A site built largely from hydrophobic helix faces poses a problem of fit: a binder must cover the nonpolar surface closely while satisfying the polar groups scattered around it. The site considered here, on an anti-sigma factor antagonist from Paracoccaceae, was formed by helical segments and their adjoining loops, and the binder was a 112-residue nanobody. All structures and shifts in binding described here were computed, and none was tested by experiment.

The target sequence was: MEFDINASDGATIITVQAARIDAAVAIRFKDLMQEATDGLDGRIILDLTQVDFIDSSGLGAIVASMKQLQPGQKLELASLNTNVDKVFRLTRMDTVFPIHNDIRTAVSSHAG

The starting nanobody was: EVQLVESGGGLVQAGGSLRLSCVASGITLKNNILAWYRQPPGNERDWVATIFGEFALYADSVKGRFTVSRDNAKNTLYLQMNSLEPEDTATYYCWDVTNEIWGQGTLVTVSS

Predicted complex (target, then binder):
């Protein structure tokens, strides 16, 4: 599992380069998130375009990564496919994270 | 055969407590995203709680009164319900979000 990191209009976009965020990669995911967000300020958008599956440990890793953020950092999600979006919507994780349809929409909502 | 079976429902006076159990067979709950829903008489199913990894989320109406937990050795999901109110009267369902499997439900009736 690796991250691709790009800046766009005052936001940092972290692309998860893996099909699964699960128990097998949960520790790696948290470590990569800590490294990628260290020293950043403002909006951090997690691009889940490539992710097809998230289990309990993977979801916990995303929440843990949010909770370790500093004041002034904000974690948002984007580009959830149908399967992952269903998990987030039906578990009410949509009350925890701002979730955007795609990166373009996420970046354009900078004021909010 | 894969199934979830709830138990522990019944009649209880307001202010009382109940502990619901949801036992899984044919699947392992360990890495699954799990939820409790409830269906009040004449209404649609409402979300109650979600558990995943080391985290739990609760609906505002039950926060501080209900606790969701999991015993992986017994393959069982629990809902501890304290300070019950008549508005908690419903059929309670466990739901394995990961596998999209519902239990049959257990009726909780809270009398004033």
């Amino acid at each position: 599992m690796e991250f691709d990191i790009n800046a766009s209009d005052g936001a940092t976009i972290i692309t998860v380069q893996a099909a699964r965020i699960d128990a097998a990669v949960a520790i790696r995911f948290k470590d990569l998130m800590q490294e990628a967000t260290d020293g950043l300020d403002g909006r951090i958008i997690l691009d889940l375009t490539q992710v097809d599956f998230i289990d309990s440990s993977g979801l916990g890793a995303i929440v843990a990564s949010m909770k370790q953020l500093q004041p002034g950092q904000k974690l948002e999600l984007a580009s959830l496919n149908t399967n992952v979006d269903k998990v987030f919507r039906l578990t009410r994780m949509d009350t925890v994270f701002p979730i955007h349809n795609d990166i373009r929409t996420a970046v354009s909502s900078h004021a909010g | 055969e894969v199934q979830l079976v709830e138990s522990g429902g019944g009649l209880v006076q307001a202010g009382g407590s109940l502990r619901l159990s949801c036992v899984a067979s044919g699947i392992t709950l360990k890495n699954n995203i799990l939820a409790w829903y409830r269906q009040p008489p004449g209404n649609e199913r409402d979300w109650v709680a979600t558990i995943f990894g080391e985290f739990a989320l609760y609906a505002d109406s039950v926060k501080g009164r209900f606790t969701v937990s999991r015993d992986n050795a017994k393959n069982t999901l629990y809902l501890q319900m304290n300070s019950l109110e008549p508005e908690d009267t419903a059929t309670y369902y466990c739901w394995d979000v990961t596998n999209e499997i519902w239990g049959q439900g257990t009726l909780v009736t809270v009398s004033s």

Residues are numbered sequentially along each chain, without an antibody numbering scheme. Each variant was made from the running best, initially the starting nanobody, and compared with it.

The first variant carried p.Gly53Asp in CDR2, where the glycine backbone had hydrogen-bonded to target Ser56. Predicted binding rose sharply, and the change was carried forward. The aspartate kept the backbone bond and also lay against target Gly60. A glycine leaves part of a helix surface exposed, and a short side chain probably suited this shallow spot.

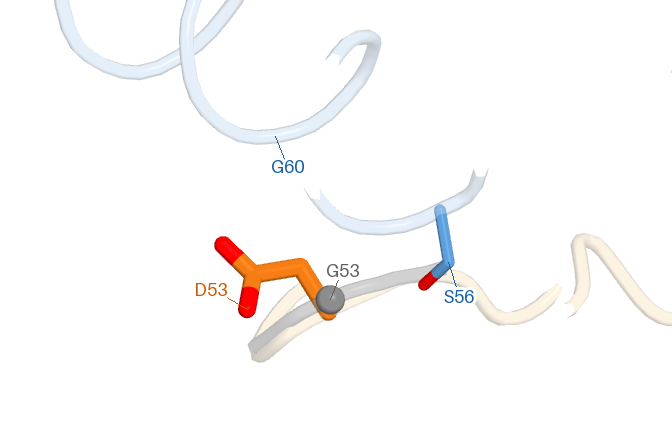
The p.Gly53Asp change beside target Ser56 and Gly60, with the old side chain in gray, the new one in orange and target residues in blue. These views use one predicted model apiece and draw its polar contacts as dashes; the text counts only contacts that most of the models share.

In CDR3, p.Val97Asn replaced a valine that rested on target Val87 and Thr91. The result was much poorer predicted binding, and valine was retained. The asparagine only grazed target Lys86, Val87 and Leu90. An amide is costly to remove from water, and here it apparently gave up nonpolar packing without finding a hydrogen bond in return.

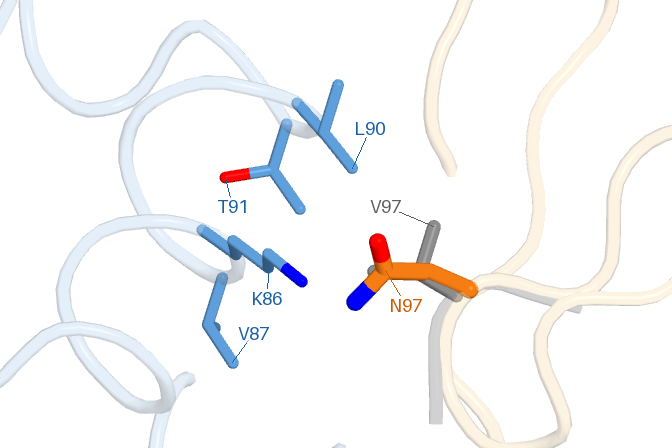
The p.Val97Asn change with target Lys86, Val87, Leu90 and Thr91.

The change p.Phe52Asp put a carboxylate in place of a CDR2 ring that contacted target Ser56, Leu59, Gly60, Val63 and Met93. The predicted outcome was a large loss of affinity, and the variant was set aside. It could not be placed reliably on the target, so its contacts were unknown. A small, charged group was presumably a poor substitute on so hydrophobic a patch.

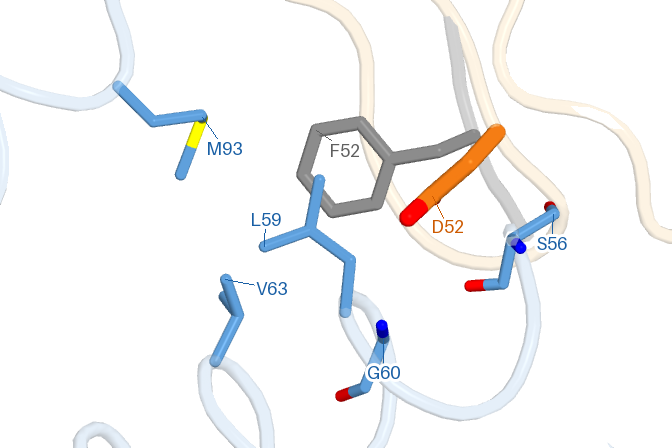
The p.Phe52Asp variant laid onto the earlier pose, with target Ser56, Leu59, Gly60, Val63 and Met93.

With p.Val97Leu, the CDR3 valine lying on target Val87 and Thr91 gave way to a longer hydrophobic residue. Once leucine was introduced, the nanobody became a much weaker binder in the model, so valine stayed. Leucine touched target Val87 and Leu90. Elsewhere, binder Thr50 lost its hydrogen bond to the target Thr91 backbone, and binder Ile33 and Leu57 parted from target Leu59 and Val96, respectively. The extra bulk may have nudged the whole interface out of register.

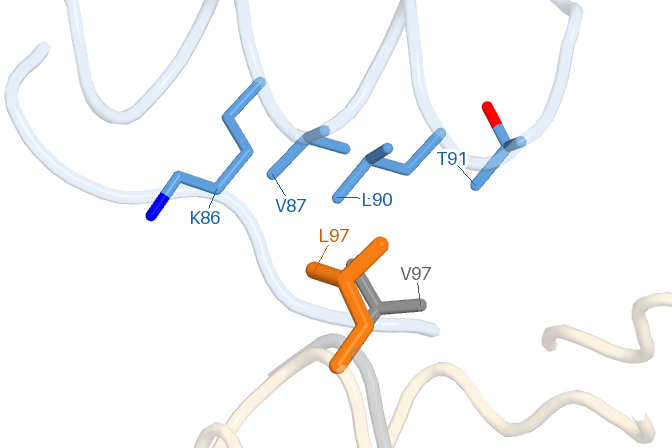
The p.Val97Leu change with target Lys86, Val87, Leu90 and Thr91.

The change p.Asp53Glu lengthened the CDR2 aspartate, which touched target Gly60 and bonded through its backbone to Ser56. This was predicted to be unfavorable, and aspartate was kept. Glutamate preserved the backbone bond and added packing and hydrogen bonds with target Ser56 and Ser57, but it left Gly60, while binder Val97 lost target Val87. The new bonds, made by a more flexible side chain, seemingly did not repay the lost packing.

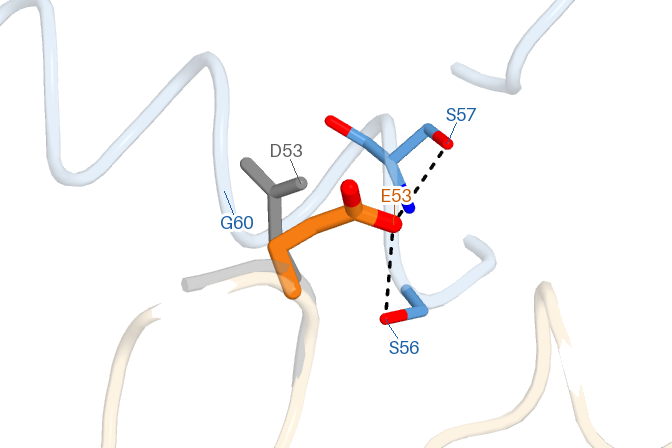
The p.Asp53Glu change beside target Ser56, Ser57 and Gly60.

Further along CDR2, p.Leu57Met altered a residue seated against target Met93 and Val96. The modelled interface was far worse than that of the running best, which was left unchanged. Methionine kept both partners and also reached target Arg92, although binder Val97 again separated from target Val87. The local contacts did not explain so large a loss; the greater flexibility of methionine may have contributed.

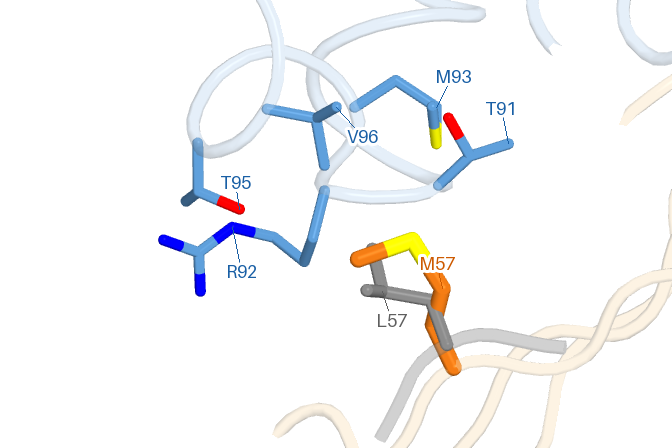
The p.Leu57Met change with target Thr91, Arg92, Met93, Thr95 and Val96.

The change p.Phe55Ala removed a CDR2 ring that lay along a target helix over Gly60, Val63, Ala64 and Lys67. Predicted binding fell steeply, and the change was dropped. Alanine made no persistent contact with the target, and binder Asp53 no longer touched Gly60. The ring probably both covered the helix and helped to seat the surrounding loop.

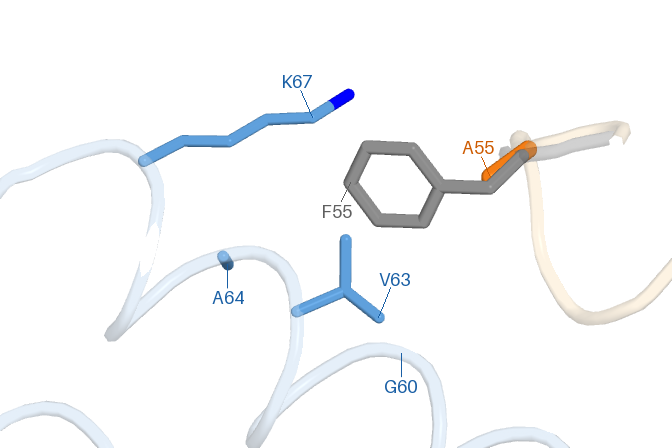
The p.Phe55Ala change with target Gly60, Val63, Ala64 and Lys67.

At the same position, p.Phe55Glu offered an acid to the stretch from target Gly60 to Lys67 that the ring had covered. The net effect was much poorer computed binding, and phenylalanine remained. Glutamate formed a salt bridge with Lys67 and touched Val63, but Gly60 and Ala64 were no longer within its grasp, and binder Val97 lost target Val87. An ion pair, which must compete with water, was apparently worth less here than broad aromatic contact.

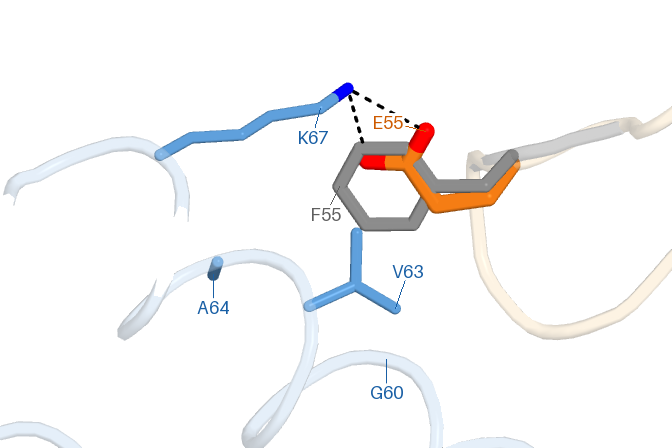
The p.Phe55Glu change with target Gly60, Val63, Ala64 and Lys67.

The opposite charge came with p.Phe55Arg, again replacing the ring on that target helix. A large loss of affinity was predicted, and the running best stood. Arginine contacted target Val63 and Ala64 but neither Gly60 nor Lys67. Its flexible chain likely imitated the flat ring poorly, and the nearby positive charge of Lys67 may have added a penalty.

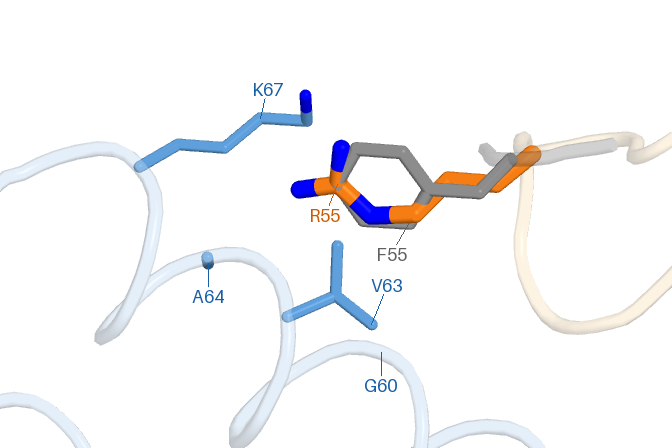
The p.Phe55Arg change with target Gly60, Val63, Ala64 and Lys67.

In CDR1, p.Ile33His replaced an isoleucine in contact with target Asp55, Ser56 and Leu59. With histidine in place, the nanobody was expected to bind far more weakly, so isoleucine was retained. Histidine kept those partners, reached target Val87 and Thr91, and hydrogen-bonded to the Ile54 backbone, while binder Val97 gained target Leu90. However, binder Asn31 lost its backbone bond to target Ser56, and binder Thr98 left target Phe53. Accommodating a larger, more polar residue seems to have cost more than its contacts returned.

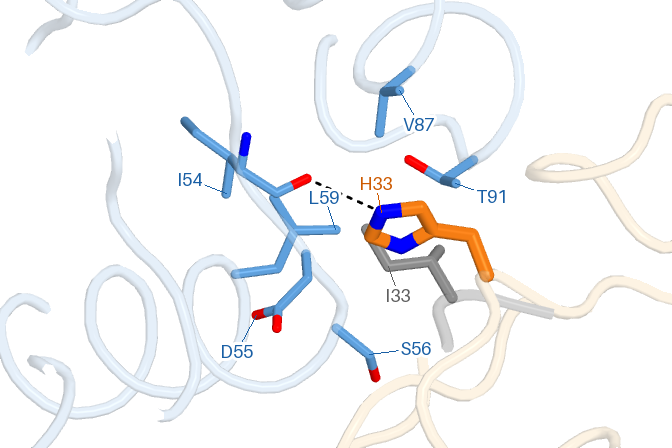
The p.Ile33His change among target Ile54, Asp55, Ser56, Leu59, Val87 and Thr91.

The change p.Phe55Leu substituted an aliphatic group for the CDR2 ring on target Gly60, Val63, Ala64 and Lys67. It was computed to be strongly unfavorable and was not adopted. Leucine touched target Val96 instead, and binder Asp53 formed a salt bridge with Lys67. In CDR1, Asn31 lost its bond to target Ser56, and Ile33 left target Asp55 and Ser56. The nanobody appeared to have shifted, suggesting that hydrophobicity without the ring's shape could not hold the original pose.

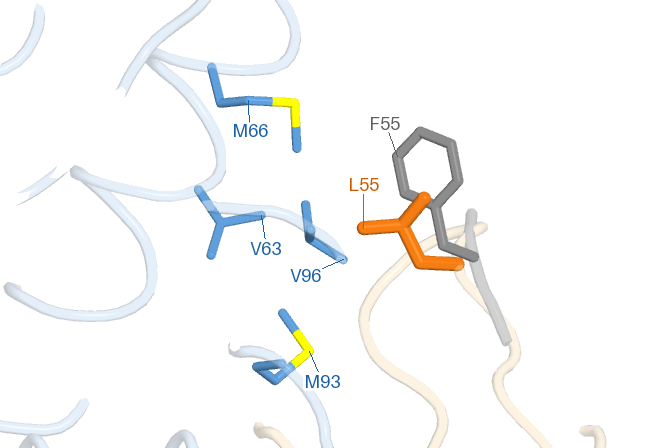
The p.Phe55Leu change, with the old binder laid onto the new pose, near target Val63, Met66, Met93 and Val96.

The change p.Asn31Ser shortened a CDR1 residue whose backbone hydrogen-bonded to that of target Ser56. The interface was predicted to be worse than that of the running best, and asparagine stayed. Serine made the same bond, so the contacts offered no explanation, although asparagine may have supported the loop conformation better.

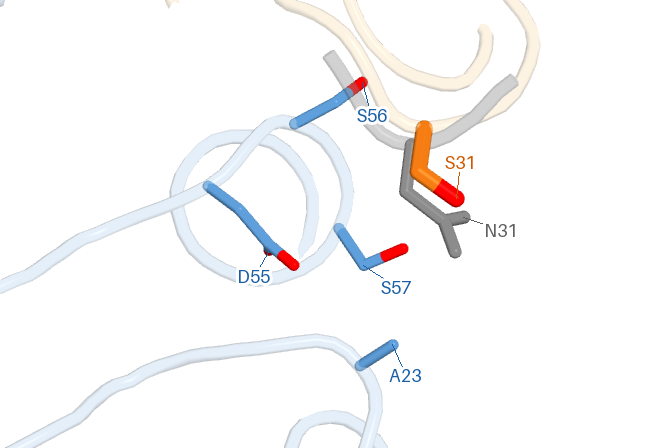
The p.Asn31Ser change near target Ala23, Asp55, Ser56 and Ser57.

At the neighboring CDR1 position, p.Asn32Ser replaced an asparagine that only brushed target Ser56. Predicted binding went up, and this variant became the running best, with Ser32 alongside Asp53. Serine was just as marginally in contact with Ser56, leaving the gain unexplained by the interface. The smaller residue may have fitted more comfortably within the loop.

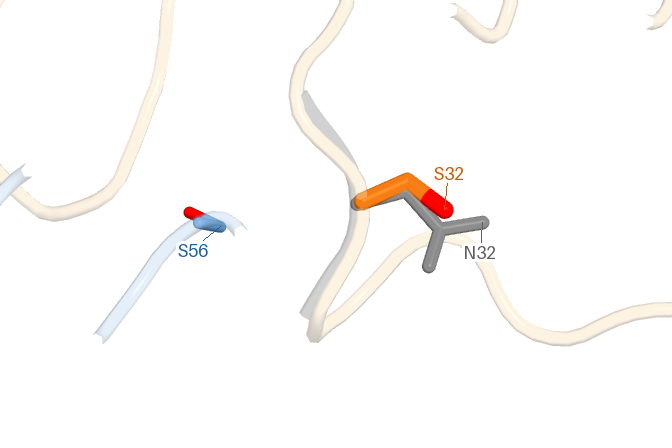
The p.Asn32Ser change beside target Ser56.

In this new background, p.Asp53Gly restored the original CDR2 residue, removing the aspartate that touched target Gly60 and bonded to Ser56. The upshot was far poorer predicted binding, so aspartate was kept. Glycine still bonded to Ser56, now also backbone to backbone, but the Gly60 contact disappeared. This supported a role for the aspartate side chain, whether through packing or through restraining the loop.

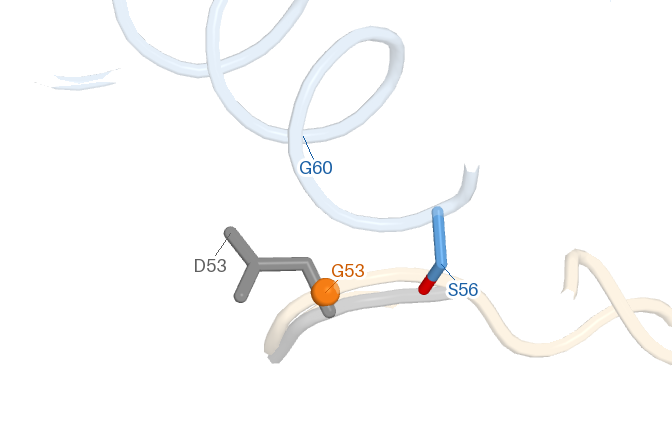
The p.Asp53Gly change beside target Ser56 and Gly60.

The change p.Ser32Ile placed a branched hydrophobic residue where the CDR1 serine had skimmed target Ser56. The predicted outcome was a loss of affinity, and serine remained. Isoleucine also scarcely met Ser56, so the contacts were again uninformative. That serine fared better than both asparagine and isoleucine suggested a preference for small size.

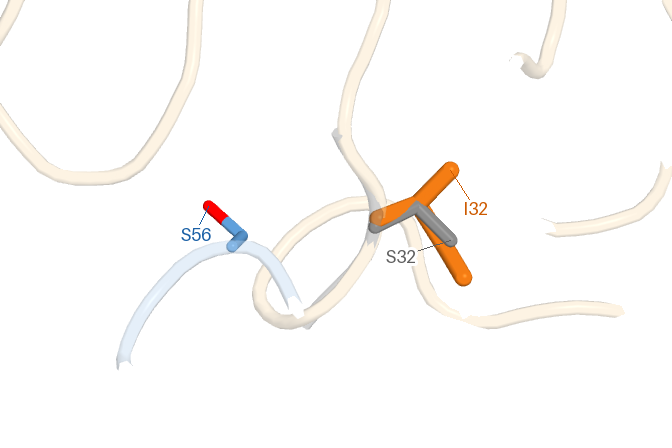
The p.Ser32Ile change beside target Ser56.

With p.Phe52Tyr, a hydroxyl was added to the CDR2 ring lying among target Ser56, Leu59, Gly60, Val63 and Met93. Once it was introduced, the nanobody became a much weaker predicted binder, and phenylalanine was retained. Tyrosine kept Leu59, Val63 and Met93 but lost Ser56 and Gly60, while binder Ser32 gained a backbone bond to target Ser56 and binder Ile33 reached target Thr91. The hydroxyl found no hydrogen-bond partner on the target and probably displaced the ring.

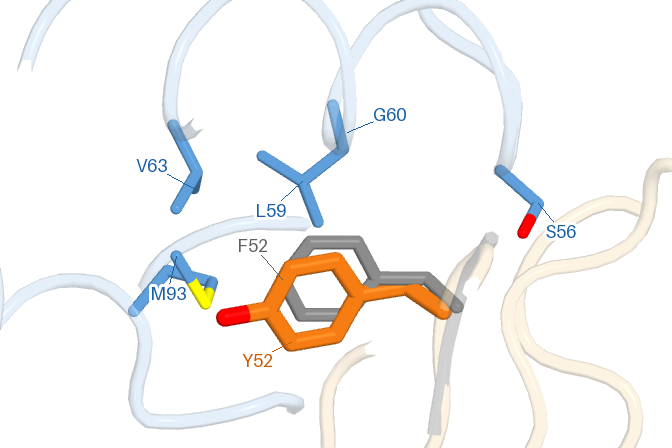
The p.Phe52Tyr change among target Ser56, Leu59, Gly60, Val63 and Met93.

The best design overall combined p.Gly53Asp with p.Asn32Ser and was predicted to bind far better than the starting nanobody. Its sequence was: EVQLVESGGGLVQAGGSLRLSCVASGITLKNSILAWYRQPPGNERDWVATIFDEFALYADSVKGRFTVSRDNAKNTLYLQMNSLEPEDTATYYCWDVTNEIWGQGTLVTVSS

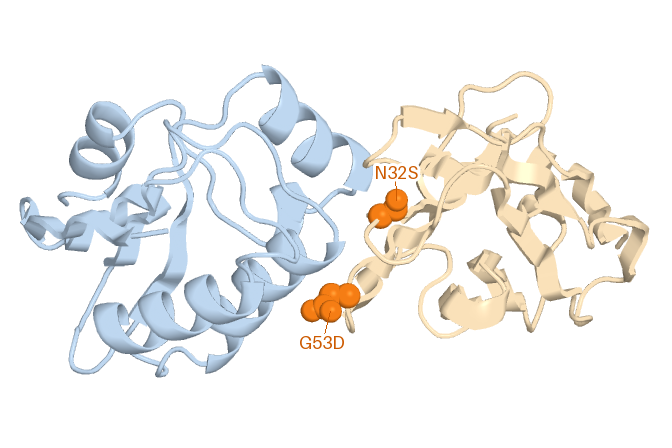
The final complex, with the target in pale blue, the binder in pale orange and the changed side chains, Ser32 and Asp53, as orange spheres.

The final interface was modelled with confidence. Binder Tyr37 and Thr50 hydrogen-bonded to the backbones of target Leu90 and Thr91, while binder Trp47, Trp95 and Thr98 lay against target Arg92, Leu90 and Phe53, respectively. Framework Arg70 now bonded to target Ser56, and the initial salt bridge between binder Glu100 and target Lys86 was absent. None of these binder positions was varied, so their individual weight remained unknown.

Against this target, the predictions favored a closely fitted hydrophobic core: binder Phe52 and Phe55 along the target helix from Ser56 to Lys67, Ile33 at target Leu59, Leu57 at target Val96, and a compact Val97 on target Val87 and Thr91. Around target Ser56, they favored a short aspartate at binder position 53, asparagine at 31 and a small serine at 32. They disfavored charged or polar replacements in the core, removal of either ring, and even conservative exchanges of hydrophobic shape. Additional hydrogen bonds or salt bridges did not improve predicted binding in any variant that also gave up existing packing.